# Mutating a minibinder against prophage PssSM-02

The target is a protein from the Pseudomonas prophage PssSM-02, possibly a single domain: MKLINARQVWTEAQHESNASISAVAIDKAQSAPIKKGQRMRRAEAVFAALGEDKEERIQVVRQKISISETRGTPAGRSTARAAHLATIGKVLRAIDTLPFQVQQFGHYLYHPAMNMKHLLNAVLLITAKAALQDLTSAKRVKAQYLVTLALQSYKGEVAGSAEWGPARVSAEMNTFFGVTIDSKNWTRDWLDLWESLKEVIKEVDIQAQQPLWQVIHAEKDQEAA

The starting binder has 81 residues: SEESEELVKELVSFIKMFIKFFSNLILRESASSSSSSSSDEELEEKIKKIRKKILKEFKEFMKKALGLDSSEIEKIMKEAE

Predicted structure:
């Protein structure tokens, strides 16, 4: 994969992470509750399937198949696929270095199959960081709703859409929560909070991107060498 | 204490907010989808499933991120119902 943009790299890695039968098999072997002896047997089965203990016999079979089937297939295509999967692995490991809630926030923004869990954890994270405790009880409830709307507006902005204006925020507030904010008094009552939420969201977005930018820069340094 | 009761109120409010949001998201997407032939019973089952999933995720959050014990979590879950 070409590593130009951390946001695109996050999304592309999710497309590949579910495609590998080998990754699924290893994940199942690691996720099951295992006694010590059972772990050894599963590791041995994985290595046996890869042919490590019977390498000479497997190579003879591969030679016969290769002579009859693969004369026209360039070796460079299998090497390019292996390099692509290795780069995907680096990206997935970089995402794994993030705190769990930041990972979920990044998945909310960038996962091609975003789900409810991603949004739930993103809202919890932004709410915790926004420090809403100084608001009155009534305003605090609407502020909690506003976190959810600010995240939706921001996700659209990442994808190239315009930021939501006061009329749309008011309409979405009513649609999803059944409450009203007065869009005529937006600047007085809500604009400072809205902009503060957007700044918190931007900070977390930058944090989520940092380990991926490290992978991108490391890959460029390897190419220059 | 007053701080503990305020935390319980805020968590209950947040759980109810989330249930309301996702329930209305399901209804909005159902109304605009090409699969708009969903029956009221199918929509109600989807809403029941999402409610259960939200409560499960909040239970995990309260336990792992906030360090609340089982008694506090059960009180919050009951109040949010």
């Amino acid at each position: 994969m070409k590593l130009i943009n951390a946001r695109q790299v996050w999304t592309e890695a999710q497309h590949e992470s579910n495609a590998s039968i080998s990754a699924v098999a290893i994940d199942k072997a690691q996720s099951a509750p295992i006694k010590k002896g059972q772990r050894m047997r599963r590791a041995e089965a994985v290595f046996a399937a890869l042919g490590e203990d019977k390498e000479e016999r497997i190579q003879v079979v591969r030679q016969k198949i290769s002579i009859s089937e693969t004369r026209g297939t360039p070796a460079g295509r299998s090497t390019a696929r292996a390099a692509h999967l290795a780069t995907i692995g680096k990206v997935l490991r970089a995402i794994d270095t993030l705190p769990f809630q930041v990972q979920q926030f990044g998945h909310y923004l960038y996962h091609p199959a975003m789900n409810m869990k991603h949004l739930l954890n993103a809202v919890l994270l932004i709410t915790a960081k926004a420090a809403l405790q100084d608001l009155t009880s009534a305003k605090r409830v609407k502020a909690q709703y506003l976190v959810t709307l600010a995240l939706q507006s921001y996700k659209g902005e990442v994808a190239g859409s315009a930021e939501w204006g006061p009329a749309r925020v008011s309409a979405e507030m009513n649609t999803f929560f059944g409450v009203t904010i007065d869009s005529k008094n937006w600047t007085r009552d809500w604009l400072d909070l809205w902009e503060s939420l957007k700044e918190v969201i931007k900070e977390v977005d930058i944090q989520a991107q940092q380990p991926l930018w490290q992978v991108i820069h490391a890959e460029k340094d390897q190419e220059a060498a | 204490s007053e701080e503990s009761e305020e935390l319980v109120k805020e968590l209950v409010s947040f759980i109810k907010m989330f249930i309301k949001f996702f329930s209305n998201l399901i209804l909005r997407e159902s109304a605009s989808s090409s699969s708009s032939s969903s029956s009221d019973e199918e929509l109600e089952e989807k809403i029941k499933k999402i409610r259960k999933k939200i409560l499960k995720e909040f239970k995990e959050f309260m336990k792992k991120a906030l360090g609340l014990d089982s008694s506090e979590i059960e009180k919050i879950m009951k109040e949010a119902e």

The site is helical. It includes a largely hydrophobic stretch around M116, L119, L120, V123 and L124, the aromatic pair F176 and F177, and charged residues such as K117, R140, R168 and E172. The binder faces it with two helices. Residues numbered above 100 belong to the target, and lower numbers belong to the binder unless stated otherwise.

Every structure and outcome here is computed, and none has been measured. Each mutant is made from, and compared with, the best design so far, called the working design.

## F18Y+R28M

This mutant is predicted to bind worse. In helix 1, F18 rests on L120 and V123, while R28 forms a salt bridge with E172. Tyrosine brings a hydroxyl toward nonpolar surface, and methionine removes the charge. Either could be responsible, and the mutant's pose is uncertain.

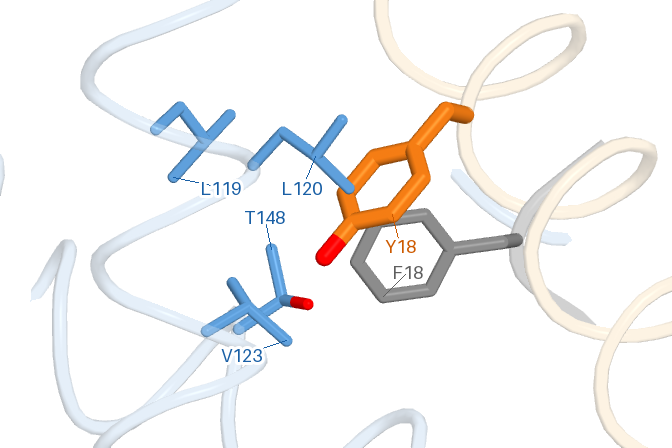
F18Y near target L119, L120, V123 and T148, with the old side chain gray, the new one orange and target residues blue. Only one of the repeated predictions is pictured each time, with dashes for its possible hydrogen bonds; a bond that most other predictions lack is treated as absent in the text.

## K20W+E57D

The pair gives a large predicted loss. K20 lies against F177, and E57, in helix 2, against K117. Tryptophan may be too bulky or aspartate too short, but no reliable pose emerges to test either idea.

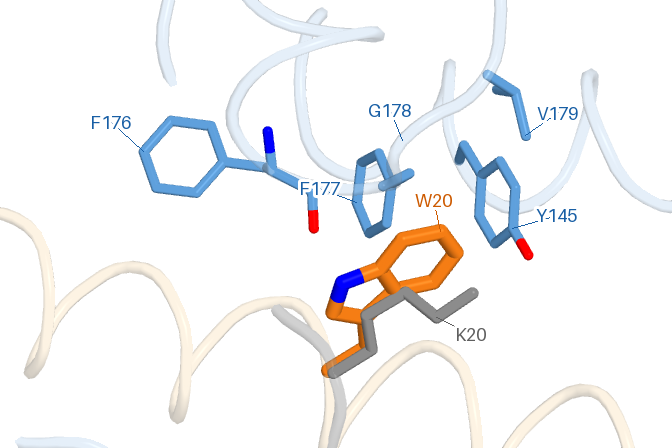
K20W, overlaid on the earlier pose, near target Y145, F176 and F177.

## F14V+F58D

These mutations are expected to hurt badly. F14 covers V123, L124, T127 and Q144, and F58 touches L120 and L124. Although the mutant cannot be placed with confidence, shrinking one side chain and charging the other plausibly strips hydrophobic cover from around L124.

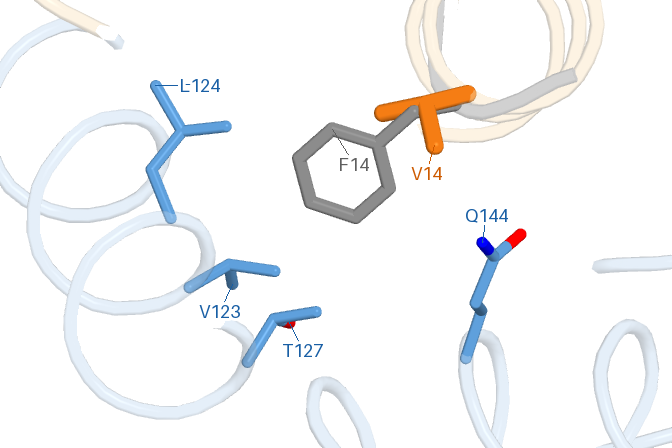
F14V, overlaid on the earlier pose, near target V123, L124, T127 and Q144.

## I54L

Binding is predicted to weaken. I54, in helix 2, sits against M116. Leucine has the same size but branches farther from the backbone, so shape may matter here, though the mutant's placement is doubtful.

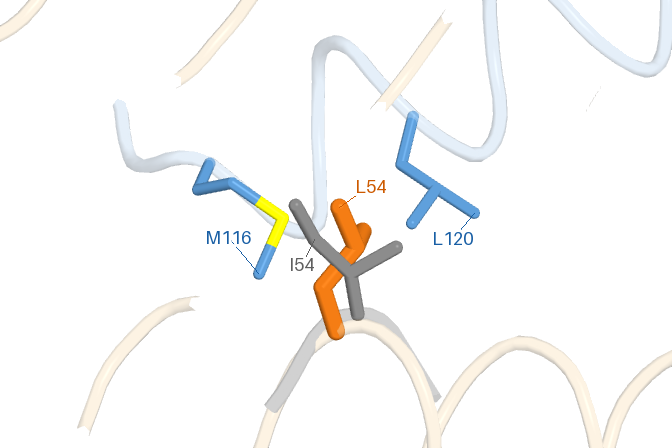
I54L, overlaid on the earlier pose, near target M116 and L120.

## K20F+F21L

This mutant is predicted to bind much more weakly. F21 nestles among L119, T148, Q152, F176 and F177, and leucine probably fills that space less well. With K20 also changed and no dependable pose, the blame cannot be divided.

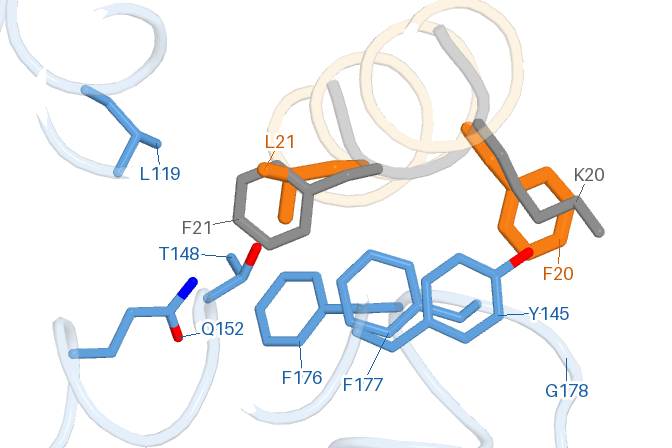
K20F+F21L near target L119, T148, Q152, F176 and F177.

## F21M

Changing F21 alone brings a predicted loss, again without a trustworthy pose. Methionine is hydrophobic but flexible, which suggests that the pocket beside F176 and F177 prefers a flat, rigid ring.

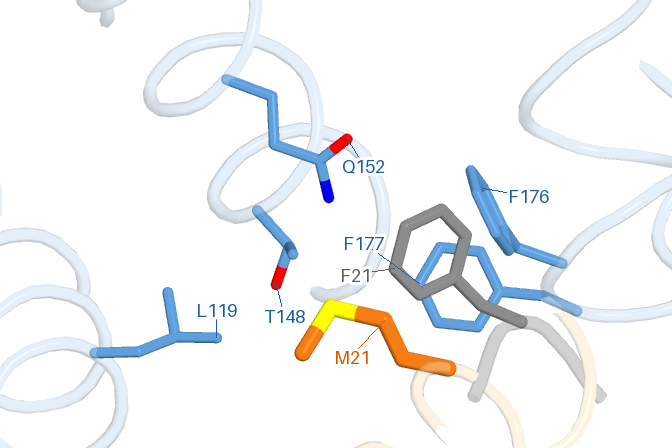
F21M among target L119, T148, Q152, F176 and F177.

## L25V

L25V is expected to hurt. L25 leans on F176 from helix 1. Valine reaches less far and favors helices less, and either could contribute, but the model leaves the binder's position unresolved.

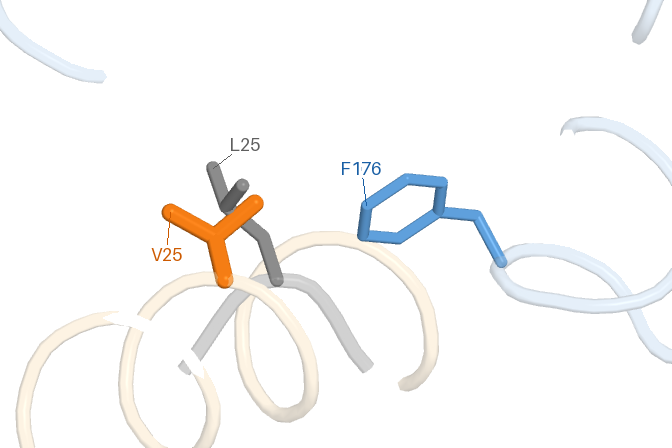
L25V beside target F176.

## E10R+K20Y

The model predicts worse binding and gives no firm pose. E10 forms a salt bridge with R140, so arginine would replace attraction with repulsion. Tyrosine at position 20, beside F177, may also contribute, since no aromatic residue has been tested there alone.

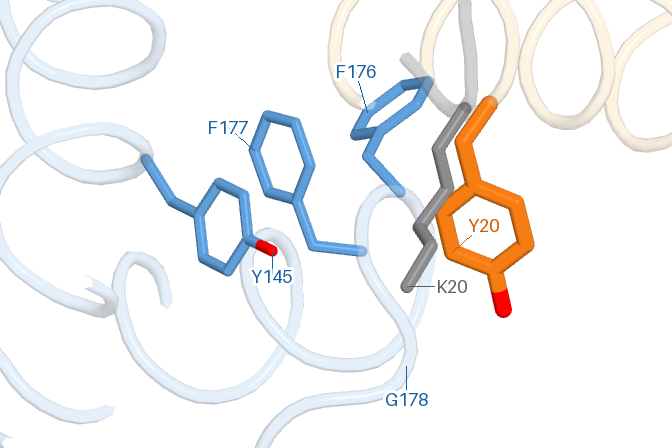
K20Y near target Y145, F176 and F177.

## S13M

Predicted binding is essentially unchanged. The hydrogen bond from S13 to Q144 gives way to methionine packing against the same residue, apparently an even trade. The starting sequence remains the working design.

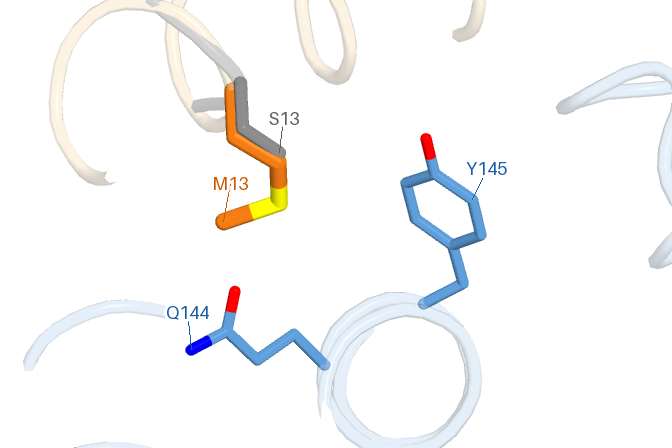
S13M near target Q144 and Y145, with the old binder overlaid on the new pose.

## F18L

F18L gives a large predicted gain and becomes the working design. Where phenylalanine pressed on L120 and V123, leucine only grazes them and L124.

The surrounding contacts rearrange. In helix 1, F22 gains L120, while L25 and I26 reach M116. In helix 2, K53 and I54 leave M116, and F58 leaves L120. One interpretation is that the ring held helix 1 slightly off the surface, and the smaller side chain lets its neighbors settle. A residue can thus make fewer contacts itself and still improve the modelled interface.

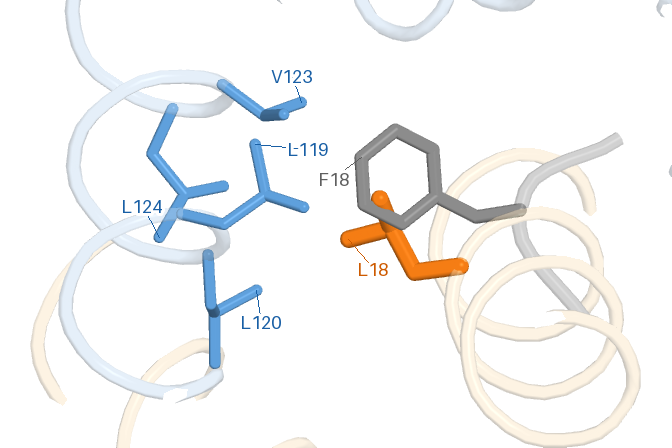
F18L near target L119, L120, V123 and L124.

## K49R

The prediction hardly moves, and K49 stays. Neither lysine nor arginine holds a steady target contact from this helix 2 position, and the swap preserves the charge.

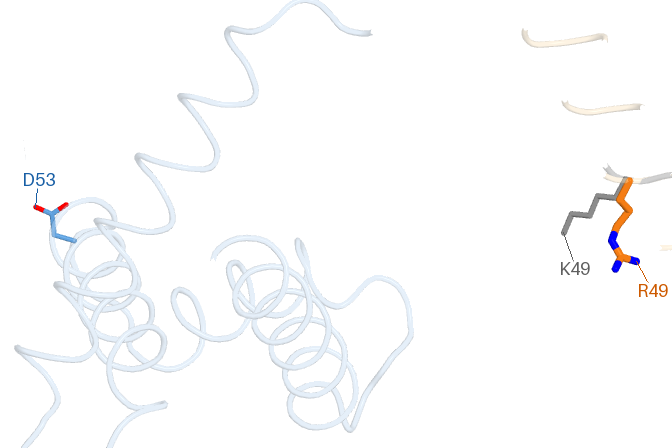
K49R near the target's D53.

## N24W

A large predicted loss follows. N24 packs against F176 and hydrogen-bonds to its backbone. Tryptophan keeps the packing but loses that bond, and the working design's bond from K20 to the F177 backbone also disappears. L18 gains contact with L120, evidently too little to compensate. The exposed backbone here seems to need polar partners more than added bulk.

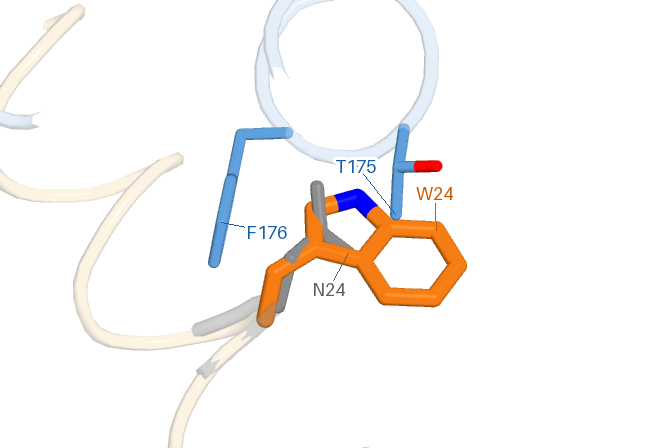
N24W beside target T175 and F176.

## E10I

This mutant is predicted to bind more weakly. Isoleucine still touches R140 but cannot form a salt bridge. Consistent with the earlier E10R+K20Y result, the negative charge appears to be what this position contributes.

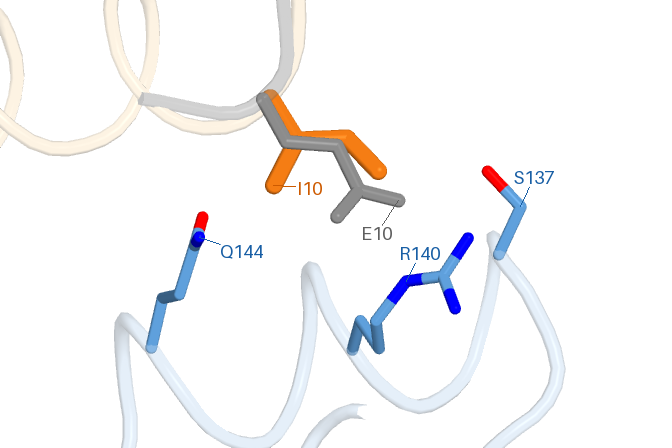
E10I near target S137, R140 and Q144.

## I54F

I54F is expected to hurt severely. In the working design, I54 lies against L120, where a ring might crowd the interface, though the mutant has no reliable pose. Since leucine also fared worse earlier, isoleucine's particular shape seems to matter as well as its size.

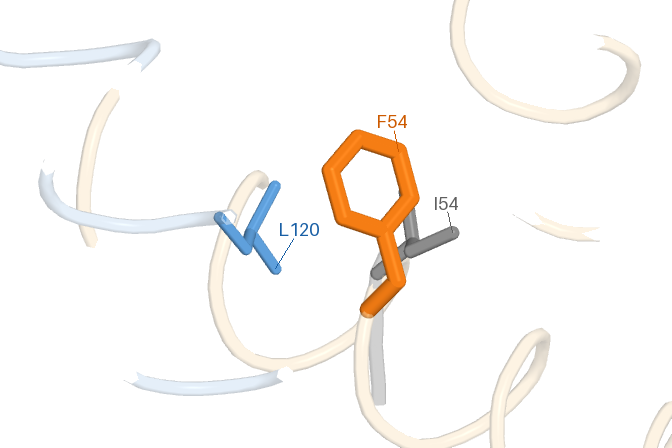
I54F, overlaid on the earlier pose, beside target L120.

## R28E

Reversing this charge is predicted to make binding much worse. R28 sits near the like-charged R168, so glutamate might look attractive. However, R28 also pairs with E172 and lies against F176. E28 loses both contacts, touches only T175 and gains no bridge to R168. Arginine's favorable contacts seem to outweigh the nearby repulsion.

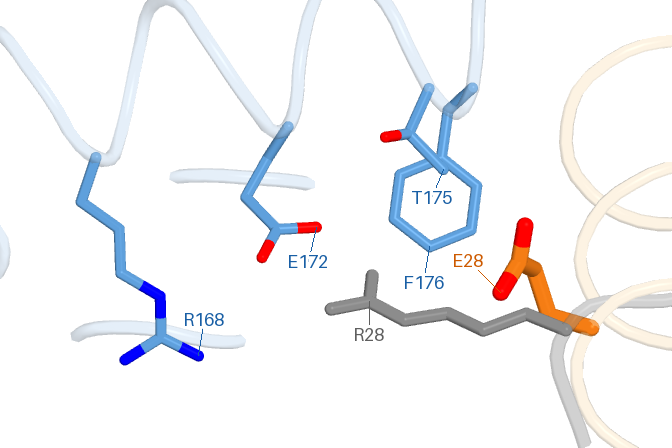
R28E near target R168, E172, T175 and F176.

## E29I

There is no appreciable predicted change, so E29 stays. Both side chains merely brush M116, and I26 loses its contact with that residue. Position 29 is probably too peripheral for a hydrophobic group to pay off.

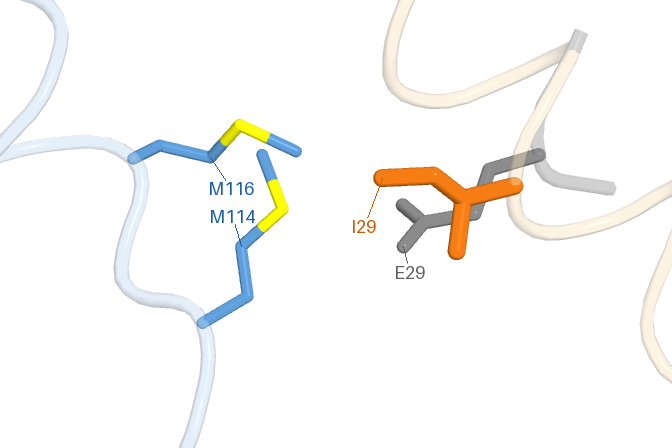
E29I near target M114 and M116.

## I50A+K53I

This mutant is predicted to bind more tightly, and both mutations join F18L in the working design. K53 had placed a positive charge next to K117. Isoleucine removes that charge and packs against both K117 and M116, while the smaller A50 still touches M116.

Elsewhere, I54 regains M116 and E57 forms a hydrogen bond with N121, as L25 and I26 lose M116. Relieved repulsion and a closer fit of helix 2 could explain the gain, but neither mutation is tested alone.

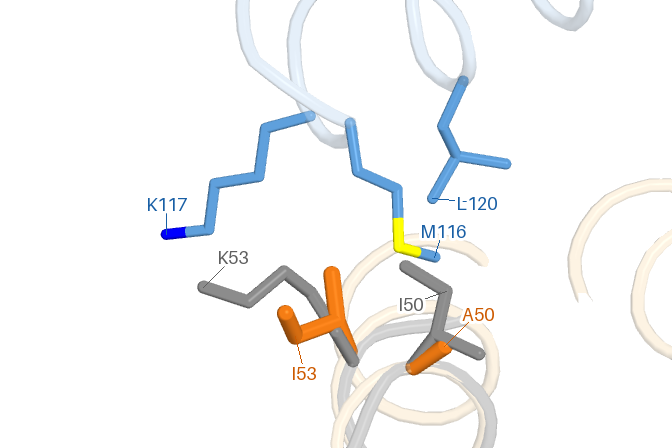
I50A+K53I near target M116, K117 and L120.

## K49R with I50A+K53I in place

Predicted binding stays about level. K49 has no steady partner, whereas R49 now packs against the target's E52 and forms a salt bridge with it. The new contact does not translate into a gain, perhaps because exposed ion pairs compete with water. The mutation is not kept.

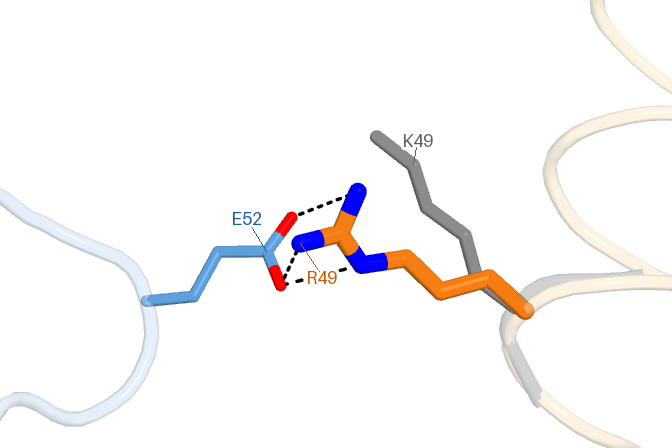
K49R near the target's E52.

## What the target wants from a binder

The best design carries F18L+I50A+K53I. It has a confidently modelled interface and is predicted to bind far better than the start: SEESEELVKELVSFIKMLIKFFSNLILRESASSSSSSSSDEELEEKIKKARKIILKEFKEFMKKALGLDSSEIEKIMKEAE

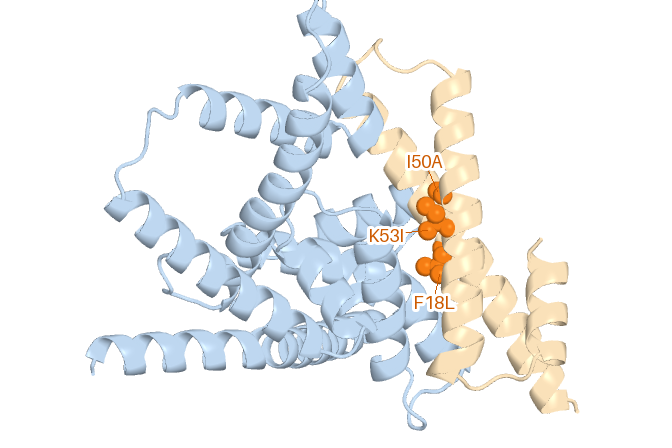
The final complex, with the target pale blue, the binder pale orange and the mutated side chains as orange spheres.

The predictions favor a hydrophobic center with carefully matched shapes. Helix 1 supplies F21 to the pocket beside F176 and F177, L25 to F176, and F14 to L124, T127 and Q144. M17, F22 and F61 add packing but are never mutated here. Position 18 does better with leucine than phenylalanine. On helix 2, the favored arrangement is I54 together with A50 and I53 around M116, with F58 against L124. The evidence for F14 and F58 comes only from their joint replacement.

Around that center, the predictions favor specific polar partners: E10 for R140, R28 for E172, and N24 for the F176 backbone. K20 bonds to the F177 backbone, and E57 meets K117 and N121, though both are mutated only in pairs. Positions 13, 29 and 49 tolerate the substitutions tried, without benefit.

The predictions argue against removing the charge at position 10, reversing it at 28, or placing bulky rings at 18, 24 or 54. They also disfavor replacing the ring at 21 or shortening L25. More tentatively, they discourage aromatics at 20 and a positive charge beside K117.